Binder design against an outer membrane beta-barrel protein from Lutimonas

Target sequence: MLLIPVIAAAQLNANISRDAEKKGFMSLAGSYGQVFERDAHFFGFSGEYSRRLNKVPIGIAGSLMWDQETDVKKDKVVSTFTAAITGSYLISERWSVGTGLGKGFMDTDNKDKNYKFTSGDWSTALFFGYLIPLNLKSSLGLSASYEYNISGKETSFSIDLSYGFTM

Starting binder sequence: SKEKVDKAAKELRDAIEEVKEAAKKDADGEEDGGNELFEALMKLFFTAVAVFSGDLDDDDFDELIVQLLSN

A model of the two together, with the target as the first chain:
């Protein structure tokens, strides 16, 4: 069972940089959500780097997320790491909508002391973000994400809060 | 410049090929396939950050994306 990391950070570096010295945007986010098909909730942390295309209002991003899910009825906790690629449409200087594809890896019990990740599920998402500029180079972001675990056929919803800066 | 785009594309393609090879091992059920895929994806991510945050101007970045999608 797996959740795509959906980045809360806005991909609108034009909103915070107002100049072209820095071309991209690095963000860190915290997320909280729920799996619709089970009585389970999760929290996670993610990082994203994004860059806007020059000729169209589209951002391309890569993200890495770690999350921890708690299934209340089974008293079970599972950790997942996900790598994702996303594309966003920059509706305005503040609002964005986007989608992504992610591949998860689950931390498994193993007997050696190396961390080993079992290949996990593919996921997709639809997310909406709102940018709150703080100063010339940084911002806060809020987003809501609707996620579908393709392999597990599960749906989840999350709210994300991010801090980002031009880089 | 075309030289910067070609260099960036090569770095990204090399990392992508490592991901493809690791993904095949994972799909074939090799014991360490998941770890190799995880490591290859991490390498690809940081390679992309280095390339995207580098000296590519806006036109070069657009050309890089087109080149990657075309191959």
């Amino acid at each position: 069972m797996l959740l795509i990391p959906v980045i809360a950070a806005a991909q609108l570096n034009a909103n915070i940089s107002r100049d072209a010295e820095k071309k991209g945007f690095m963000s860190l986010a915290g997320s909280y959500g729920q799996v619709f098909e089970r009585d389970a909730h999760f929290f996670g942390f993610s990082g994203e780097y994004s860059r806007r295309l020059n000729k169209v209002p589209i951002g391309i991003a890569g993200s890495l997320m770690w999350d921890q899910e708690t299934d209340v009825k089974k008293d079970k906790v599972v950790s997942t790491f996900t790598a994702a690629i996303t594309g966003s449409y920059l509706i305005s200087e503040r609002w964005s909508v986007g989608t992504g594809l992610g591949k998860g890896f689950m931390d498994t019990d193993n007997k050696d002391k190396n961390y080993k990740f079992t290949s996990g599920d593919w996921s997709t998402a639809l997310f909406f973000g709102y940018l709150i500029p703080l100063n010339l180079k940084s911002s806060l972001g809020l987003s809501a994400s609707y996620e579908y675990n393709i392999s597990g056929k599960e749906t989840s919803f999350s709210i994300d809060l991010s801090y980002g800066f031009t880089m | 410049s075309k030289e910067k785009v070609d260099k960036a594309a090569k770095e990204l393609r090399d990392a992508i090929e490592e991901v493809k090879e690791a993904a095949k091992k994972d799909a074939d059920g090799e014991e360490d396939g998941g770890n190799e895929l995880f490591e290859a994806l991490m390498k690809l991510f940081f390679t992309a950050v280095a390339v995207f945050s580098g000296d590519l101007d806006d036109d070069d970045f657009d050309e890089l994306i087109v080149q990657l999608l075309s191959n």

All structures and outcomes below were computed with a structural model, and none has been verified by measurement.

1. G34A came out ahead in the prediction and was kept. The binder's Gly34, in helix 2, had only grazed the target's Phe105, Phe117 and Ser119, whereas alanine rested against Ser119. The added methyl group probably filled a small gap, and alanine also suits a helix better than glycine.

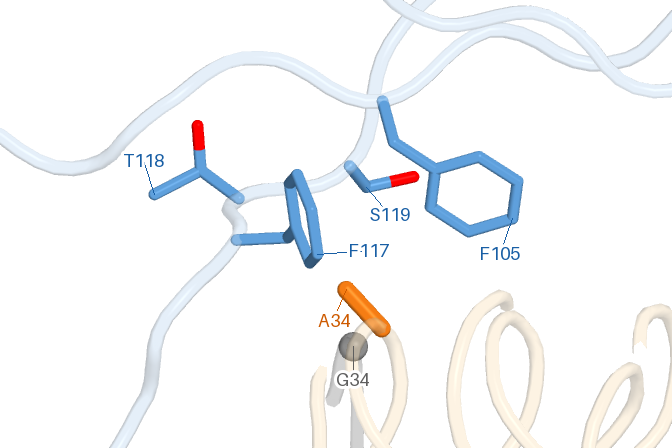
G34A beside the target's Phe105, Phe117 and Ser119, with the old side chain in gray, the new one in orange and target residues in blue. Throughout, dashed lines are the polar contacts of just the one model drawn; some don't hold up in repeat predictions, and the text doesn't count them.

2. With S53F, computed binding went down sharply. The binder's Ser53, in helix 2, had lightly touched the target's Tyr49. Phenylalanine reached the target's Gly24, Met26 and Met167 instead, and the binder's Phe45 and Phe52 gained contacts too. These gains do not explain the loss, though the bulky ring may have altered how the helix sat.

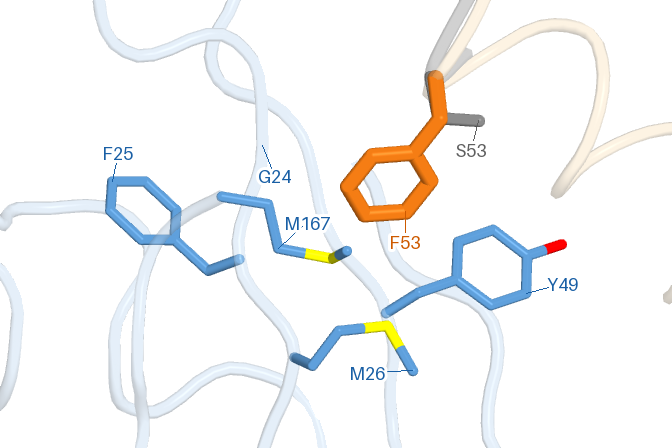
S53F with the target's Gly24, Met26, Tyr49 and Met167.

3. L56I/D58L fell far behind in the prediction, and the binder could not be placed reliably. Its loop residue Leu56 had made a backbone hydrogen bond to the target's Arg51, while Asp58, in helix 3, had formed salt bridges with the target's Lys23 and Arg51. Losing that negative charge was a plausible cause, but a branched isoleucine could also have disturbed the loop.

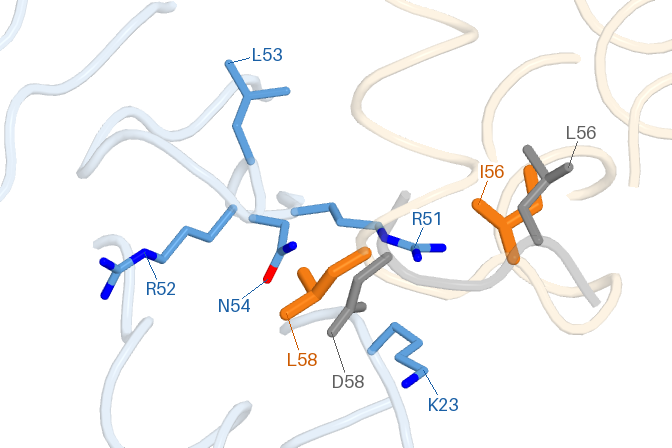
L56I/D58L laid onto the earlier design's pose, near the target's Lys23, Arg51 and Asn54.

4. F61Y sent computed binding steeply down and left the pose uncertain. The binder's Phe61, in helix 3, had lain against the target's Arg51, Arg52 and Leu53. Tyrosine adds only a hydroxyl, which suggested that the site had little room beyond the ring or no partner for a polar group there.

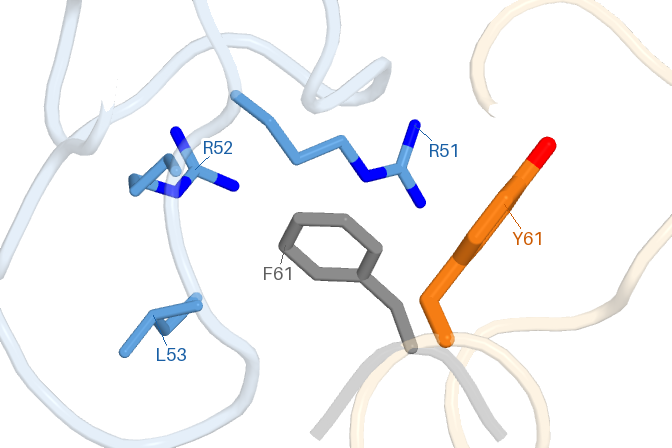
F61Y with the target's Arg51, Arg52 and Leu53.

5. V49D/F61W came out far behind in the prediction, with no dependable pose. Aspartate put a charge where the binder's Val49, in helix 2, had met the target's Tyr49, and tryptophan enlarged the ring beside the target's Arg51 and Leu53. Either change could have spoiled a nonpolar fit.

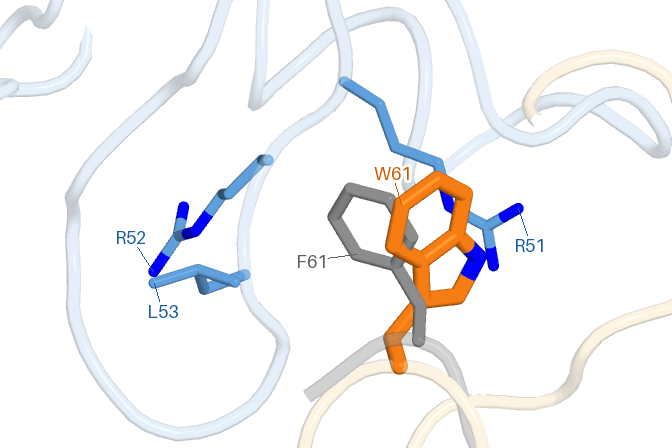
F61W laid onto the earlier design's pose, beside the target's Arg51, Arg52 and Leu53.

6. After D58R, computed binding dropped a long way, and the model found no convincing placement. The change replaced the acidic partner of the target's Lys23 and Arg51 with another positive charge, probably turning attraction into repulsion. Together with design 3, this pointed to a need for an acid at binder position 58.

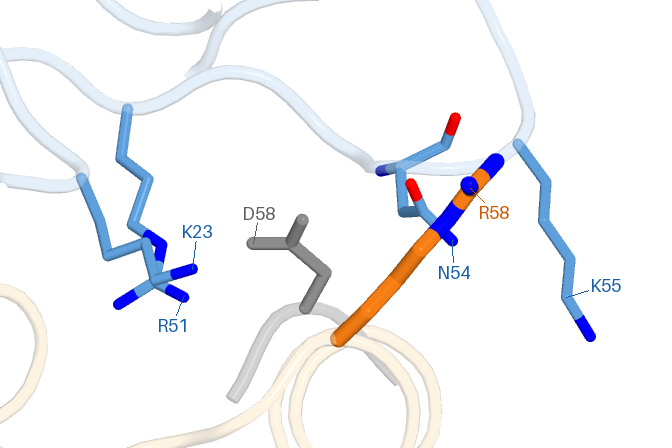
D58R laid onto the earlier design's pose, near the target's Lys23, Arg51, Asn54 and Lys55.

7. V49D alone came out behind in the prediction. Aspartate did not hold valine's contact with the target's Tyr49. The binder's Phe38 and Met42 also lost the target's Phe81, and its Leu41 lost Ala83, despite new contacts for its Phe45 and Ile65. A charge on this nonpolar face seemed to shift helix 2. The milder loss than in design 5 implied that F61W had added to the damage there.

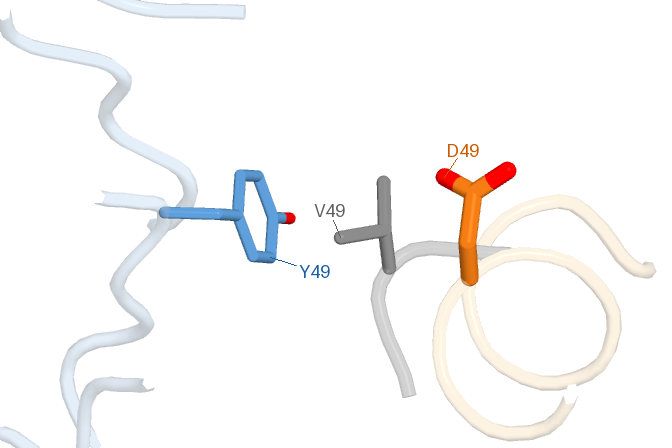
V49D beside the target's Tyr49.

8. F61L lowered computed binding greatly. Leucine still touched the target's Arg51 but no longer Arg52 or Leu53. The backbone hydrogen bonds from the binder's Phe52 and Leu56 to Arg51 disappeared, while its Asp58 and Asp62 made new bonds to that arginine. A smaller hydrophobic side chain apparently could not preserve the arrangement that the ring had supported.

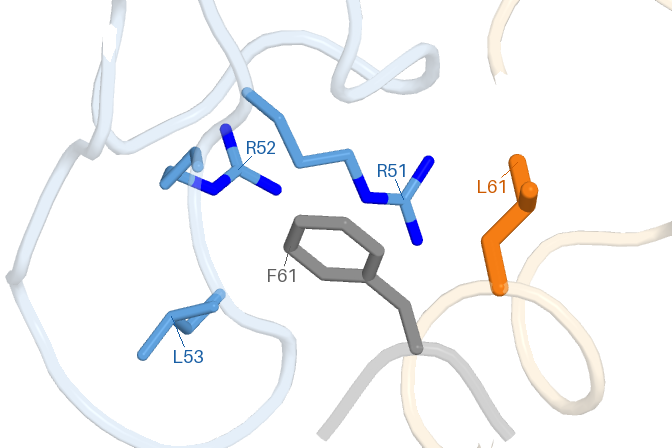
F61L with the target's Arg51, Arg52 and Leu53.

9. L37V/I65V ended far behind in the prediction, without a trustworthy pose. The binder's Leu37, in helix 2, had lain against the target's Lys103 and Phe105, and its Ile65, in helix 3, against the target's Leu53. Shortening both may have loosened the two ends of the interface, but the share of each change was unknown.

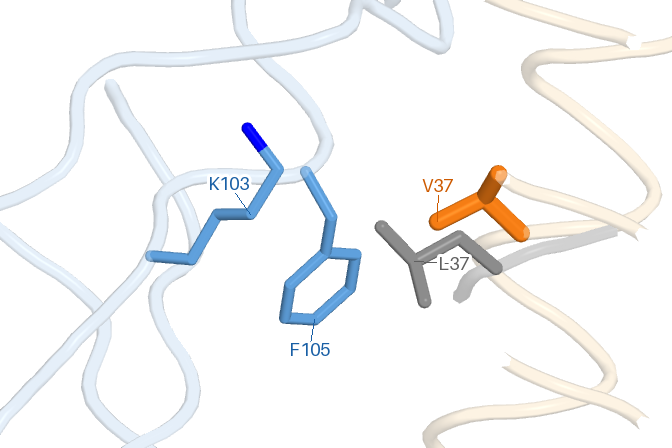
L37V beside the target's Lys103 and Phe105.

10. D32S/F45Y left computed binding about level and was not kept. Serine in the binder's loop touched the target's Tyr115, as aspartate had. Tyrosine in helix 2 covered the target's Gly62, Ser63 and Leu64, as phenylalanine had. Glycine's lack of a side chain probably left space for either flat ring.

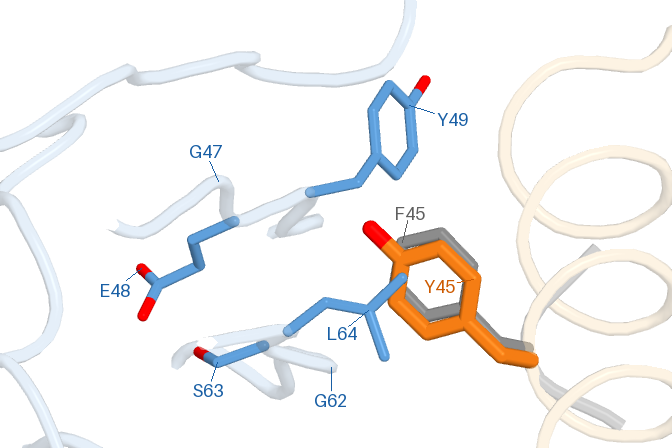
F45Y over the target's Gly62, Ser63 and Leu64.

11. A8G/D60E came out ahead in the prediction, and both changes joined G34A in the best design so far. Neither binder position, 8 in helix 1 or 60 in helix 3, had a lasting contact with the target before or after. The contacts therefore did not explain the gain, and neither change could be credited separately.

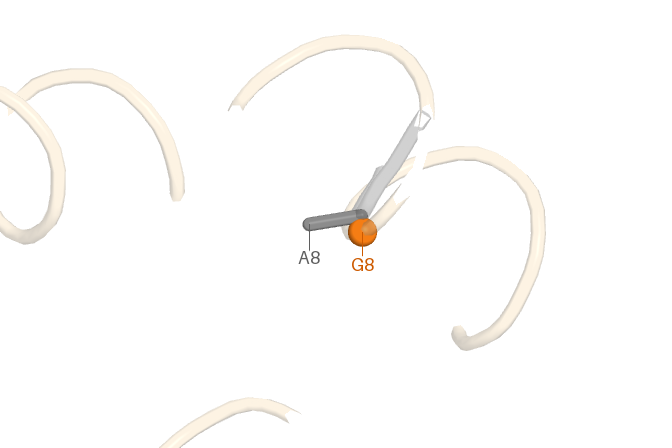
A8G, with no target residue close enough to be drawn.

12. Computed binding went down heavily with N35Q/L41A, both in helix 2. The binder's Asn35 had touched the target's Lys116 and hydrogen-bonded to the backbone of Phe117, whereas the longer glutamine only leaned on Phe117. The binder's Leu41 had spanned the target's Ala83, Lys103 and Phe105, but alanine scarcely reached Phe105. Either loss could have mattered.

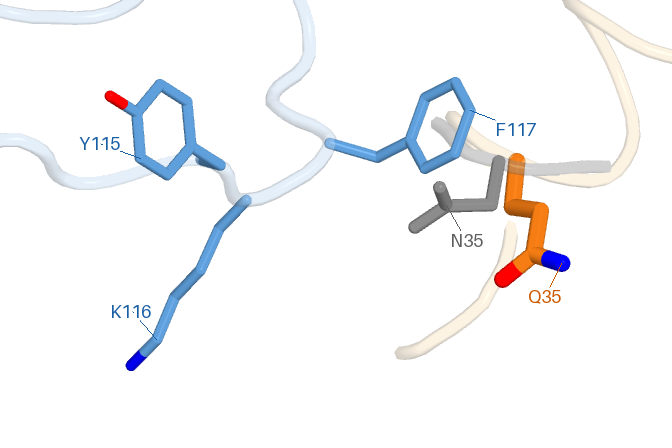
N35Q near the target's Tyr115, Lys116 and Phe117.

13. F61Q finished far behind in the prediction. Glutamine touched and hydrogen-bonded to the target's Arg51 but gave up Arg52 and Leu53. As with leucine at this position, the binder's Phe52 and Leu56 lost their backbone bonds to Arg51, and its Asp58 and Asp62 made new ones to that residue. Polar bonds seemed a poor substitute for the shape of phenylalanine.

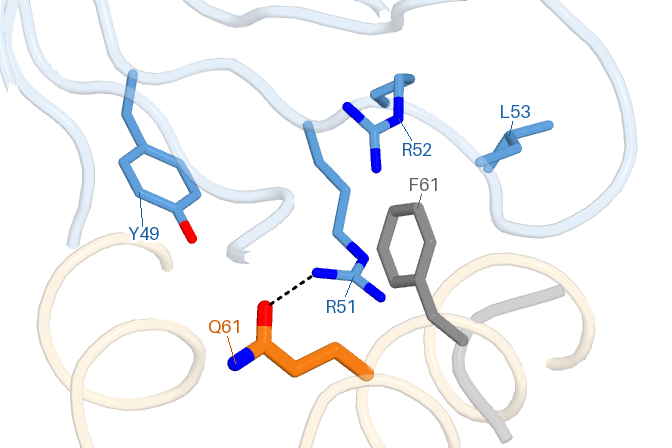
F61Q with the target's Arg51, Arg52 and Leu53.

14. N35D/A50F made little difference to computed binding and was set aside. Aspartate, close to asparagine in size, kept the hydrogen bond to the backbone of the target's Phe117, added one to the backbone of Lys116 and touched Tyr115. Binder position 50, in helix 2, stayed clear of the target with either side chain. The extra contacts brought the pair no net benefit.

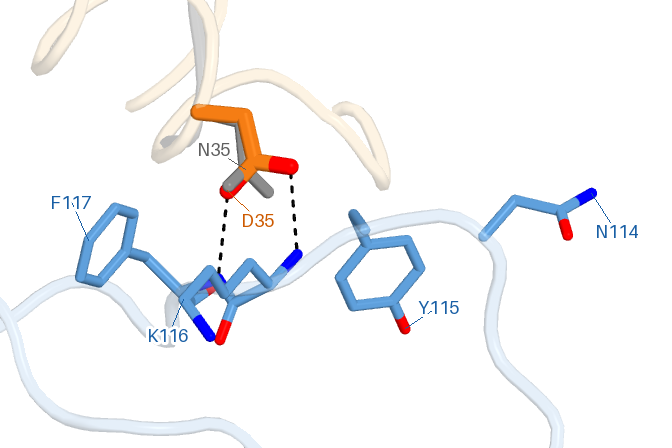
N35D near the target's Tyr115, Lys116 and Phe117.

15. A34G, which undid the first change, put the design far behind in the prediction. Alanine's contact with the target's Ser119 gave way to glycine's faint brush with Phe105, Phe117 and Ser119. This supported the value of the methyl group, whether through packing or a steadier helix.

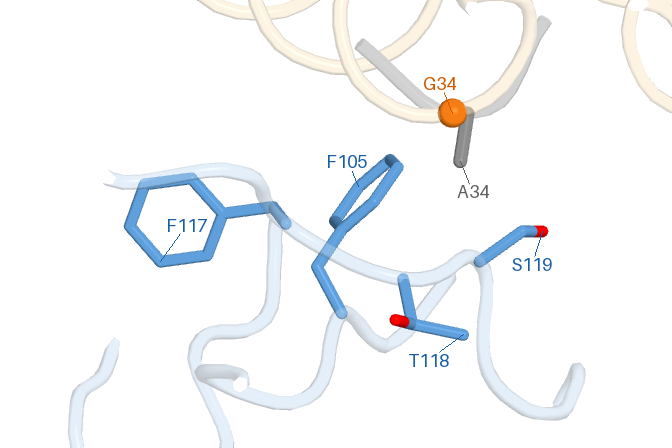
A34G beside the target's Phe105, Phe117 and Ser119.

16. With F45Y/I65L, computed binding went down. Tyrosine again covered the target's Gly62, Ser63 and Leu64, but leucine hardly met the target's Leu53, where isoleucine had sat firmly. The binder's Phe52 and Leu56 lost their backbone bonds to the target's Arg51, while new bonds formed to Tyr49 and Asn54. Since F45Y had been tolerated in design 10, I65L was the likelier cause, although neither was tested alone.

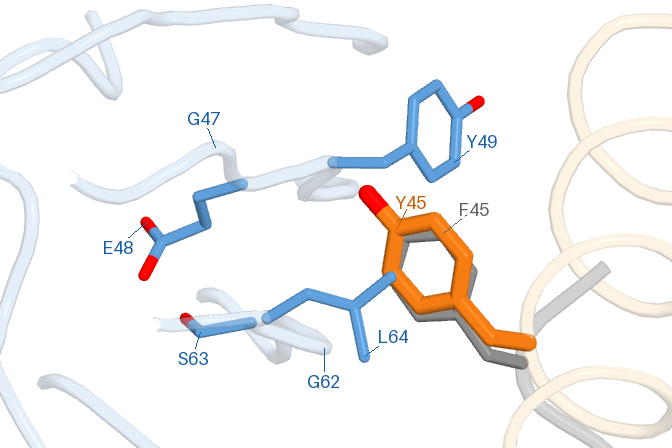
F45Y with the target's Tyr49, Gly62, Ser63 and Leu64.

17. L41A by itself came out far behind in the prediction and left the binder's placement in doubt. It removed the side chain that had linked the target's Ala83, Lys103 and Phe105, probably opening a hollow under helix 2. This change could have accounted for the loss in design 12, so the effect of N35Q remained unknown.

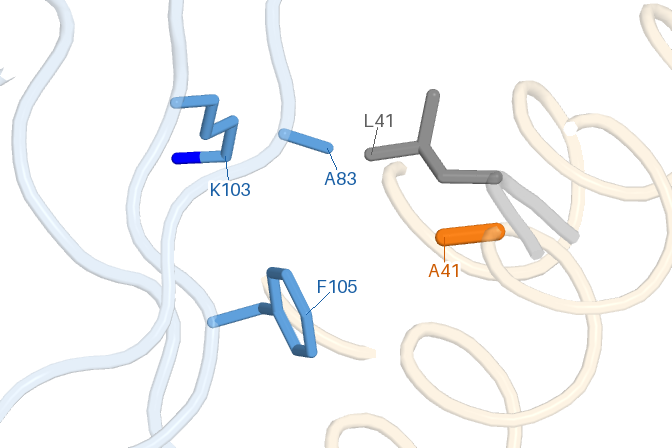
L41A with the target's Ala83, Lys103 and Phe105.

18. A48M raised computed binding and was carried forward. The binder's Ala48, in helix 2, had made no lasting contact, whereas methionine reached the target's Tyr49 and Gly62. Its long, flexible side chain probably filled unused space between the aromatic ring and the glycine, extending the nonpolar contact beside the binder's Phe45.

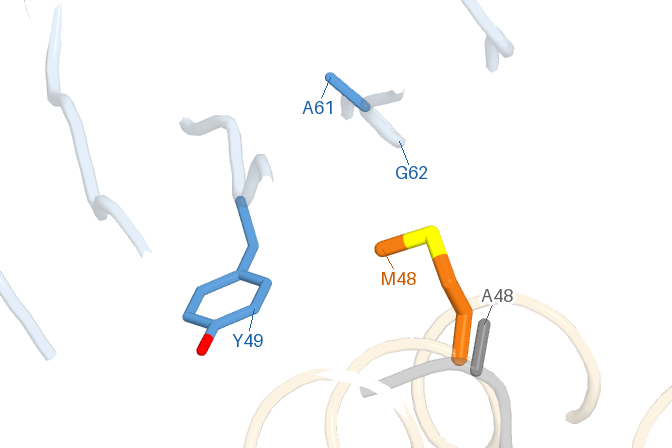
A48M with the target's Tyr49, Ala61 and Gly62.

19. L37F came out roughly even in the prediction and was not adopted. Phenylalanine kept leucine's contacts with the target's Lys103 and Phe105 and added Trp122. The site appeared to have room for a larger hydrophobic group without rewarding it.

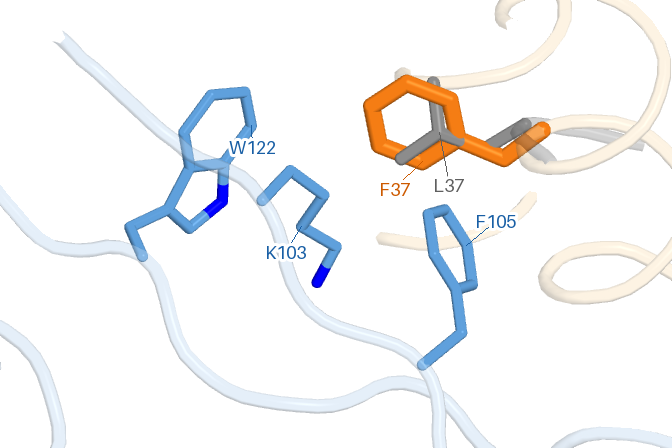
L37F with the target's Lys103, Phe105 and Trp122.

Design 18 was the best overall, carrying A8G/G34A/A48M/D60E. It came out far ahead of the starting binder in the prediction, with a confidently modelled interface.

Final binder sequence: SKEKVDKGAKELRDAIEEVKEAAKKDADGEEDGANELFEALMKLFFTMVAVFSGDLDDDEFDELIVQLLSN

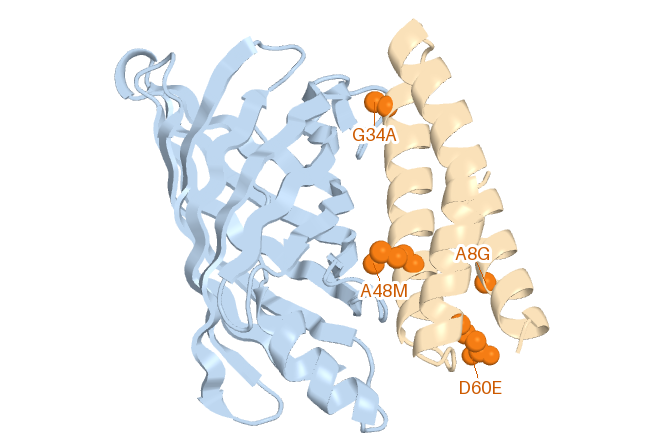
The whole final complex, with the target in pale blue, the binder in pale orange and the side chains that differ from the start as orange spheres.

Against this target, the predictions favored a largely nonpolar helix 2 lying across the strands. At one end, the binder did best with alanine at 34 against the target's Ser119, leucine or phenylalanine at 37, and leucine at 41 against the target's Ala83, Lys103 and Phe105. Asparagine or aspartate at binder position 35 could bond to the target's backbone at Phe117. Further along, the modelled fit favored an aromatic ring at 45 over the target's Gly62, with methionine at 48 and valine at 49 against the target's Tyr49. The binder's Phe38, Met42 and Phe52 also contributed contacts but were never varied.

Around the target's Arg51, the predictions favored aspartate at binder position 58, pairing with Lys23 and Arg51, and specifically phenylalanine at 61, where every replacement fared much worse. They also leaned toward isoleucine at 65 against the target's Leu53, though only paired changes tested it. Designs that lost the backbone bonds from the binder's Phe52 and Leu56 to Arg51 all fell behind. The computed results argued against glycine at binder position 34, alanine at 41, an acid at 49, a bulky ring at 53 and a positive charge at 58.